Shaping a nanobody against an Imm33 domain protein

A tryptophan on a beta strand is the landmark of this binding site, where hydrophobic side chains mix with several aspartates and an arginine. The target is an immunity protein Imm33 domain-containing protein from Actinomycetes, and the binder is a 115-residue nanobody. Nothing here rests on measurement: every structure and every outcome is a prediction.

Target sequence: MITFINNAGAAIVSRKIVERTGNIKWMIRDVPLAPQDSGWRVLSDRDTAEYLDDPKNMTVVDFNELCNLEPACIGIYDLPIGSDIQLVVEPDRRRRWFDNKTEKEISFR

Starting nanobody: QLQLVESGGGLVQAGGSMRLSCAASRNGFIISMGWHRQAPGKQRELVAKIFVGYPEYADSVKGRFTISRDNTKNTVYLQMNSLKVEDTAVYYCAARVINKGYDYWGQGTQVTVSS

Predicted starting complex, target first:
């Protein structure tokens, strides 16, 4: 595993992301359930309510695995608990994060 | 609009048990449901929530309260055992819908634990 963030901890993610049948779309940072838990919860653009009803369709991965699949995750890792964001991939492949609370793009200057 | 309806509150003697229910008016792509409580003069605090099968509990209720969710009914339950006077509060149901940056809230139900 390539390490982008030291001691990043684990995230709870849709299995579609790990299996590459869906792309990272939505992220929320909850209070960690354990010391190793980053608090990040990640859903895909292909998830449905029915798919998520089965807890076996969620899995636990190191946050660095998310960064490997989608490097845009590196920049948002440090957002505070309570963050609720979505990823927009433009036709030209630019990645933009939006805050779902404000409905505005998140600036990383 | 998503509406949350709590039921099951009331008066109970210390050491007793009570079960709260909260039904959502529609699925609404609800990813998390849970319970918060507010005692007089205190801030609202998380009691328990469940994110896609992963429960979380406040330390003060761990081992005494159990949260569960029936996804076919869009309903969350809070089983409260070994109740203490300190558990007296208004209990609010909350739900998080995907792509919404805020929780939906019920109107609350009073739980009173007498000594």
């Amino acid at each position: 595993m390539i390490t982008f963030i030291n001691n990043a901890g684990a995230a709870i993610v849709s299995r579609k992301i790990v299996e590459r049948t869906g792309n990272i779309k939505w992220m929320i940072r909850d209070v960690p359930l354990a010391p190793q838990d980053s608090g990040w919860r990640v859903l895909s653009d292909r998830d449905t309510a029915e798919y998520l009803d089965d807890p076996k369709n969620m899995t636990v991965v190191d946050f660095n695995e998310l960064c490997n699949l989608e490097p845009a995750c590196i920049g948002i890792y440090d957002l505070p608990i309570g963050s609720d964001i979505q990823l927009v991939v433009e036709p030209d492949r630019r990645r933009r994060w939006f805050d779902n609370k404000t409905e505005k793009e998140i600036s990383f200057r | 609009q998503l509406q949350l309806v709590e039921s099951g509150g009331g008066l109970v003697q210390a050491g007793g048990s009570m079960r709260l229910s909260c039904a959502a008016s529609r699925n609404g792509f609800i990813i998390s449901m849970g319970w918060h409580r507010q005692a007089p003069g205190k801030q609202r605090e998380l009691v328990a929530k469940i994110f896609v099968g992963y429960p979380e509990y406040a330390d003060s209720v761990k081992g005494r309260f159990t949260i569960s969710r029936d996804n076919t009914k869009n309903t969350v339950y809070l089983q409260m055992n070994s109740l203490k006077v300190e558990d007296t509060a208004v209990y609010y149901c909350a739900a998080r819908v995907i792509n919404k940056g805020y929780d939906y809230w019920g109107q609350g139900t009073q739980v009173t634990v007498s000594s």

Residues are numbered sequentially along each chain, not by an antibody scheme. Each round edits the template, meaning the best design so far, and is judged against it.

The first round changes Y to I at position 54 in CDR2, where the tyrosine rests on the target's I12 and M58. Can this variant out-bind the template? No, it is predicted to tie, and the template stays. Isoleucine keeps the contact with I12 but not with M58, which suggests that a smaller hydrophobic side chain can serve here.

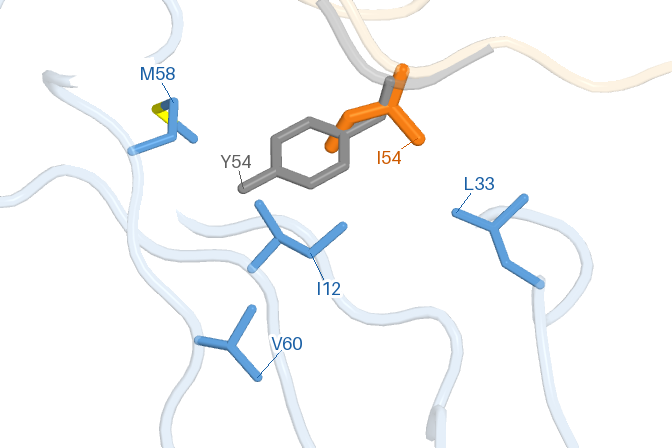
Y to I at position 54, with the old side chain in gray, the new one in orange and target residues I12, L33, M58 and V60 in blue. The close-ups each come from a single predicted structure, whose polar contacts are dashed; the text counts only contacts that most of the models share.

In CDR1, the binder's F29 lies against the target's T48, A49 and L52. Does F to I at position 29 leave the target bound more firmly? Yes, far more firmly in the prediction, and the edit enters the template. Isoleucine holds T48 and A49 and lets go of L52, while the binder's Y54 picks up target L33. A compact, branched side chain may fit this junction of loop and helix better than a ring does.

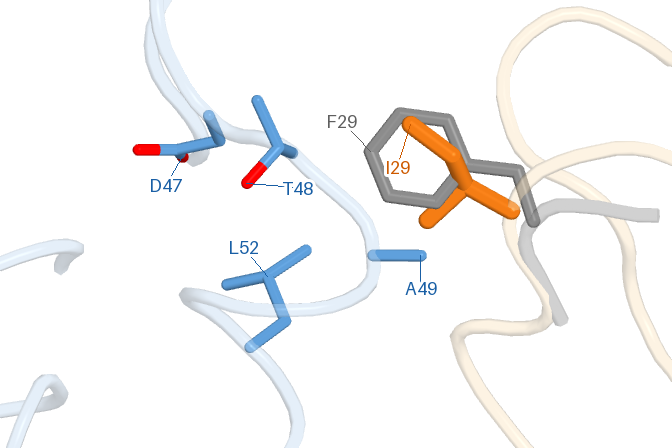
F to I at position 29, beside target residues D47, T48, A49 and L52.

The binder's E56, in CDR2, touches the target's L33. Is binding enhanced by E to R at position 56? Yes, predicted binding is enhanced, and the edit is carried forward. Arginine contacts the target's V31 and L33 and forms a salt bridge with its D30. The gain could come from that bridge or from removing a negative charge near an acidic residue.

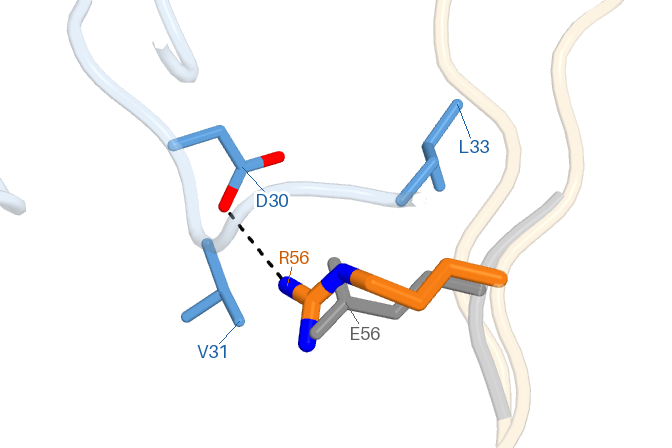
E to R at position 56, with target residues D30, V31 and L33.

Also in CDR2, F51 sits against the target's R41 and M58. Can a variant with F to K at position 51 out-bind the template? No, it is predicted to fall far short, and it is set aside. The variant cannot be placed on the target with confidence, so there are no contacts to interpret. Trading a flat hydrophobic ring for a positive charge beside R41 is a plausible cause.

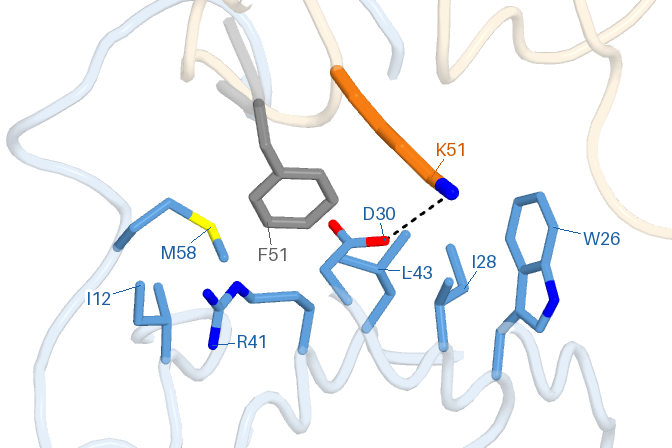
F to K at position 51, among target residues including I12, D30, R41 and M58.

The next round pairs I to M at position 29 with R to L at position 96 in CDR3. The isoleucine touches the target's T48 and A49, and the arginine makes a salt bridge with its D84. Would you expect the target to be held more firmly? No, the modelled hold is far weaker, and neither edit is kept. Methionine retains both contacts, whereas leucine only grazes target I28 and D84. The lost salt bridge is the likelier culprit, though the paired edits leave that unproven.

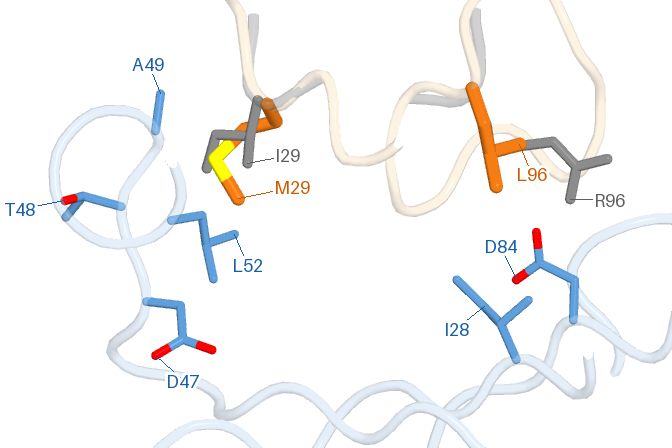
I to M at position 29 and R to L at position 96, with target residues including I28, T48, A49 and D84.

Is binding enhanced by F to D at position 51, replacing the ring that leans on the target's R41 and M58? No, computed binding is greatly diminished, and phenylalanine stays. Aspartate forms a salt bridge with R41, but it loses M58 and lies close to the target's negatively charged D30. With both charges present on the target here, a charged side chain of either sign probably meets repulsion.

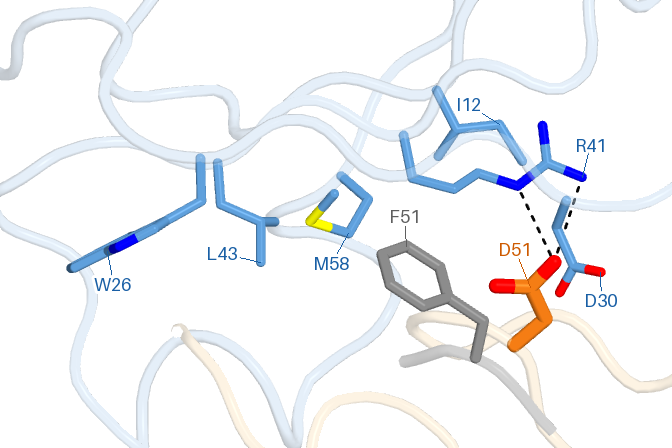
F to D at position 51, near target residues including D30, R41 and M58.

Another round combines V to Y at position 52 in CDR2 with N to G at position 99 in CDR3. The valine contacts the target's L52 and M58, and the asparagine its W26. Can this variant out-bind the template? Yes, it is predicted to, and both edits join the template. Tyrosine has the same partners as valine, glycine just brushes target W26 and N100, and the binder's F51 gains target I12. Fuller packing at 52 or a freer backbone at 99 might be responsible, but neither edit can be credited alone.

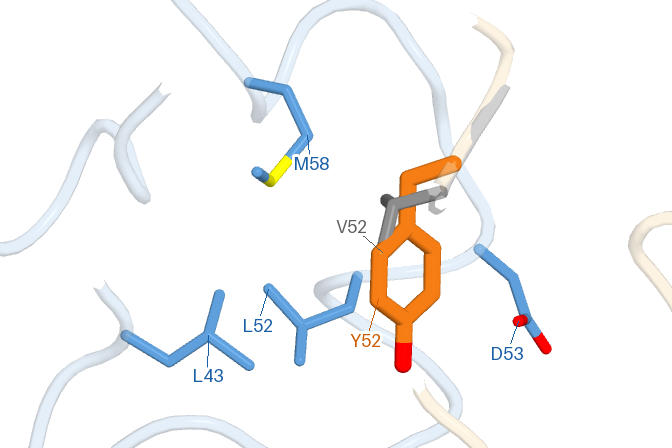
V to Y at position 52, with target residues L43, L52, D53 and M58.

The binder's F51 now touches the target's I12, R41 and M58. Does F to Y at position 51 leave the target bound more firmly? No, less firmly in the prediction, so the template is unchanged. Tyrosine hydrogen-bonds to target D30 and R41 but leaves I12 and M58. The binder shifts, and its K49 loses a salt bridge to D30. Satisfying the added hydroxyl seems to cost more than the new bonds return.

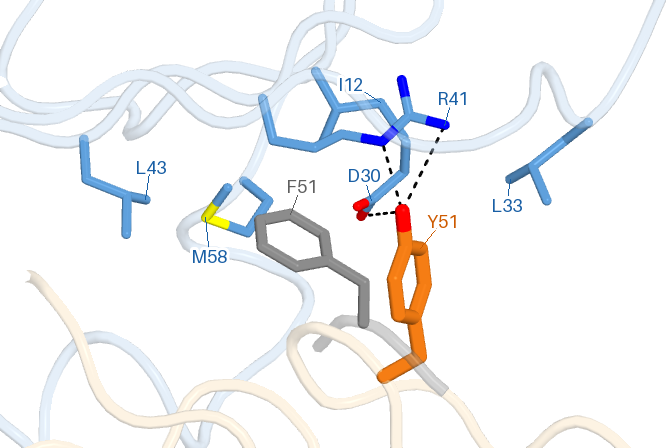
F to Y at position 51, with target residues including I12, D30, R41 and M58.

F to Y at position 51 then comes together with I to R at position 29. In the template, the phenylalanine meets target I12, R41 and M58, and the isoleucine meets T48 and A49. Is binding enhanced by the pair? No, it is predicted to drop sharply, and both edits are discarded. Tyrosine makes the same hydrogen bonds and the binder again shifts, while arginine hardly reaches target W26, D47 and A49. The loss is larger than with tyrosine alone, so giving up the hydrophobic contact at 29 probably adds to the damage.

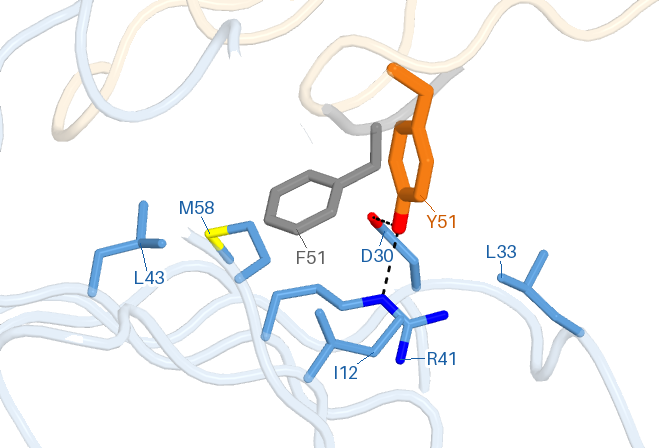
F to Y at position 51, one of this round's edits, with target residues including D30, R41 and M58.

The template's Y54 lies across the target's I12, L33 and V60. Can a variant with Y to Q at position 54 out-bind it? No, the modelled variant falls well short and is dropped. Glutamine only skims target P55, the binder moves, and its F51 loses target I12 and M58. A polar amide appears to be a poor cover for this hydrophobic patch.

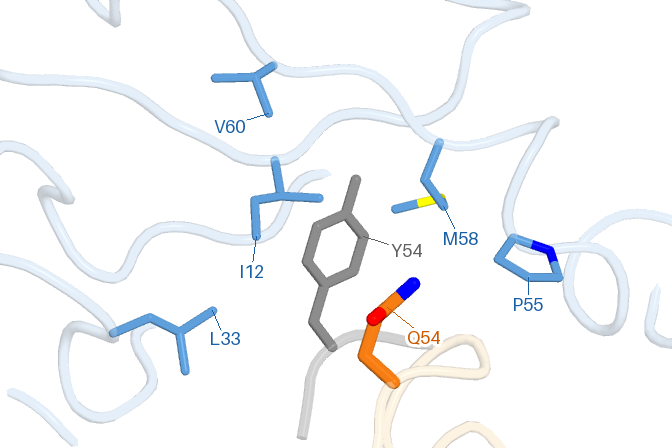
Y to Q at position 54, with target residues I12, L33, P55, M58 and V60.

In CDR3, I98 rests on the target's tryptophan, W26. Do you think I to W at position 98 gives a firmer grip? No, the predicted grip is much weaker, and isoleucine remains. The new ring touches target W26, M27, I28, V42 and L43, so the contacts alone do not explain the loss. It may be too bulky to fit there without strain.

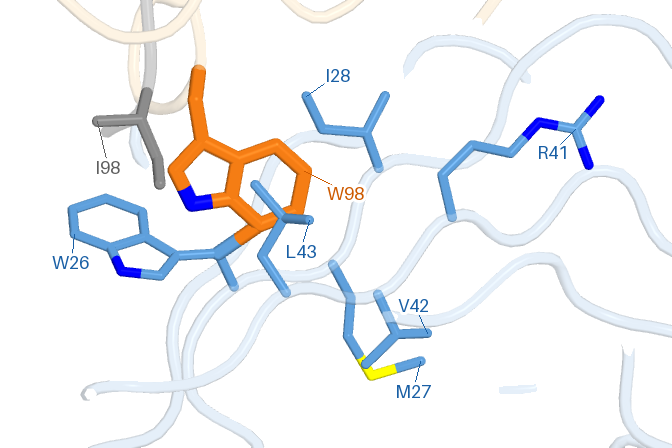
I to W at position 98, with target residues including W26, M27, I28, V42 and L43.

The binder's R56 forms a salt bridge with the target's D30 and touches its V31 and L33. Is binding enhanced by R to Q at position 56? No, predicted binding is essentially unaltered, and the template keeps arginine. Glutamine contacts only L33. Since the bridge can go at little cost, the earlier gain here probably owes more to removing glutamate's negative charge.

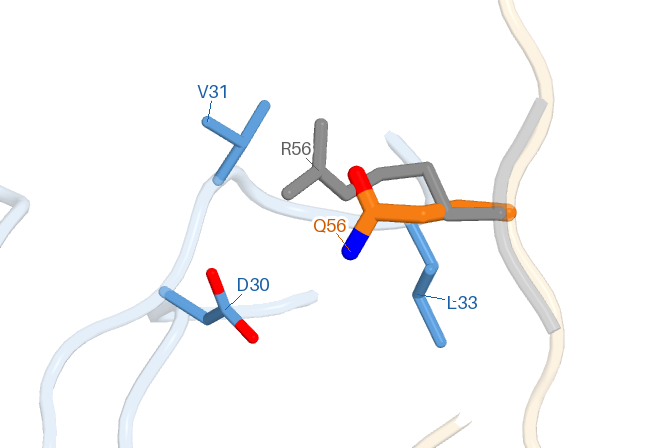
R to Q at position 56, with target residues D30, V31 and L33.

Can a variant with Y to W at position 54, where tyrosine covers the target's I12, L33 and V60, out-bind the template? No, the prediction is a tie, and tyrosine stays. Tryptophan contacts target I12, L33 and M58, while the binder's Y52 loses M58. The patch seems to accept a larger ring without rewarding it.

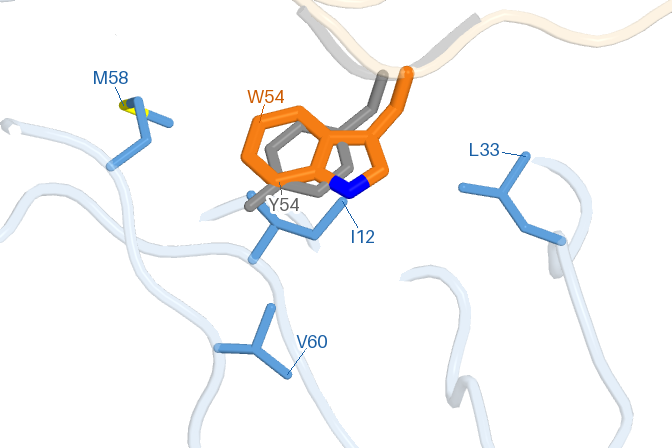
Y to W at position 54, with target residues I12, L33, M58 and V60.

The following round edits that same tyrosine over target I12, L33 and V60. Does Y to S at position 54 leave the target bound more firmly? No, far less firmly as modelled, and the edit is not kept. Serine finds no lasting contact with the target, and the binder's F51 loses target I12 and M58. Serine is probably too small and polar to cover the patch or support the nearby ring.

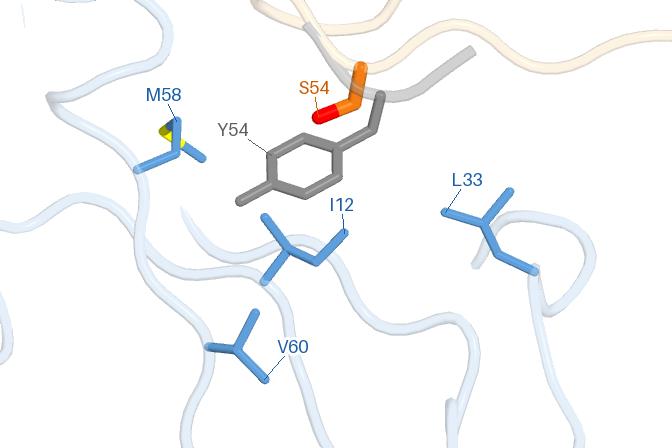
Y to S at position 54, with target residues I12, L33, M58 and V60.

Is binding enhanced by I to L at position 98, where isoleucine meets the target's W26? No, computed binding is about the same, and the template stands. Leucine also touches W26, although the binder's I31 loses target L43. Size and hydrophobic character appear to matter more here than where the side chain branches.

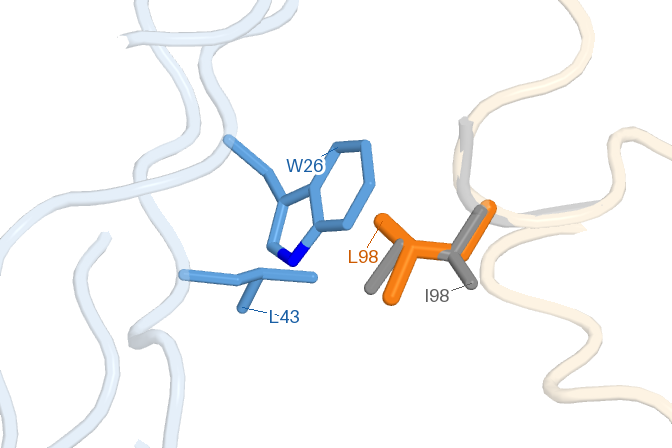
I to L at position 98, with target residues W26 and L43.

A further round combines Y to V at position 52 with Y to I at position 54. The first tyrosine touches the target's L52 and M58, and the second its I12, L33 and V60. Can this variant out-bind the template? No, it is predicted to tie, and both tyrosines stay. Valine keeps L52 and M58, and isoleucine keeps only I12. The binder's F51 loses target I12 and M58 here too, so that loss alone is unlikely to explain the results for glutamine and serine at 54. The tie also hints that glycine at 99 contributes to the earlier paired gain, though that edit is never tried alone.

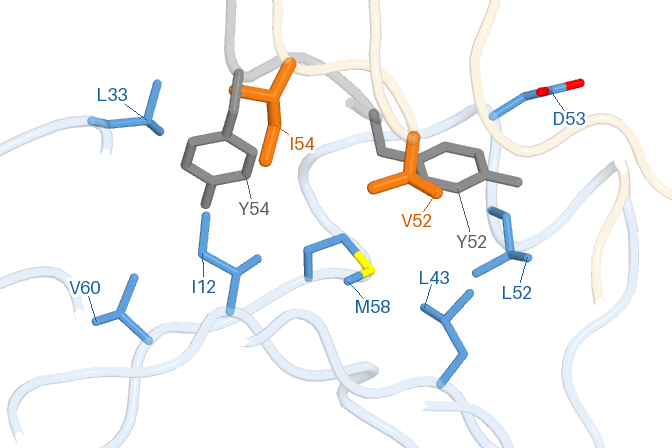
Y to V at position 52 and Y to I at position 54, with target residues including I12, L33, L52, M58 and V60.

The best design overall is the template from round seven, which is predicted to bind far better than the start and has a confidently modelled interface. It carries F to I at position 29, V to Y at position 52, E to R at position 56 and N to G at position 99.

Its sequence: QLQLVESGGGLVQAGGSMRLSCAASRNGIIISMGWHRQAPGKQRELVAKIFYGYPRYADSVKGRFTISRDNTKNTVYLQMNSLKVEDTAVYYCAARVIGKGYDYWGQGTQVTVSS

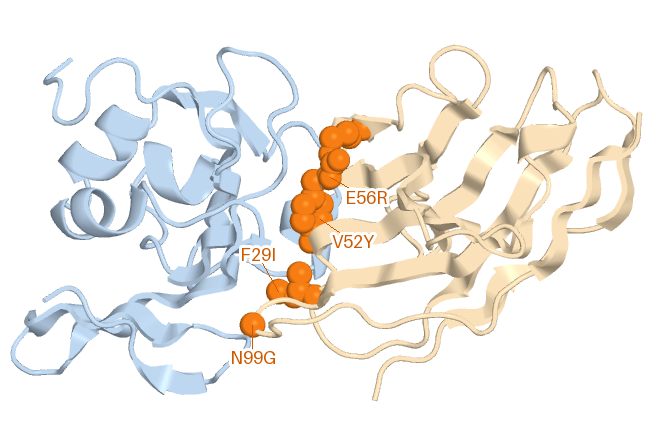
The whole final complex, with the target in pale blue, the binder in pale orange and the side chains that differ from the start as orange spheres.

Against this target, the predictions favor a hydrophobic CDR2. Binder position 51 does best with phenylalanine against target I12, R41 and M58. Position 54 needs a substantial hydrophobic side chain over target I12, with tyrosine, tryptophan and isoleucine all serving. Position 52 appears to accept tyrosine or valine against target L52 and M58, and position 56, near target D30, takes arginine or glutamine about equally well.

Around that core, the predictions favor isoleucine at binder position 29 against target T48 and A49, and isoleucine or leucine at 98 against target W26. The salt bridges from binder R96 to target D84 and from binder K49 to target D30 look worth keeping, as does glycine at 99, although none is tested in isolation. The predictions disfavor a charge or a hydroxyl at 51, serine or glutamine at 54, an acidic residue at 56, phenylalanine and probably arginine at 29, and a ring as bulky as tryptophan at 98.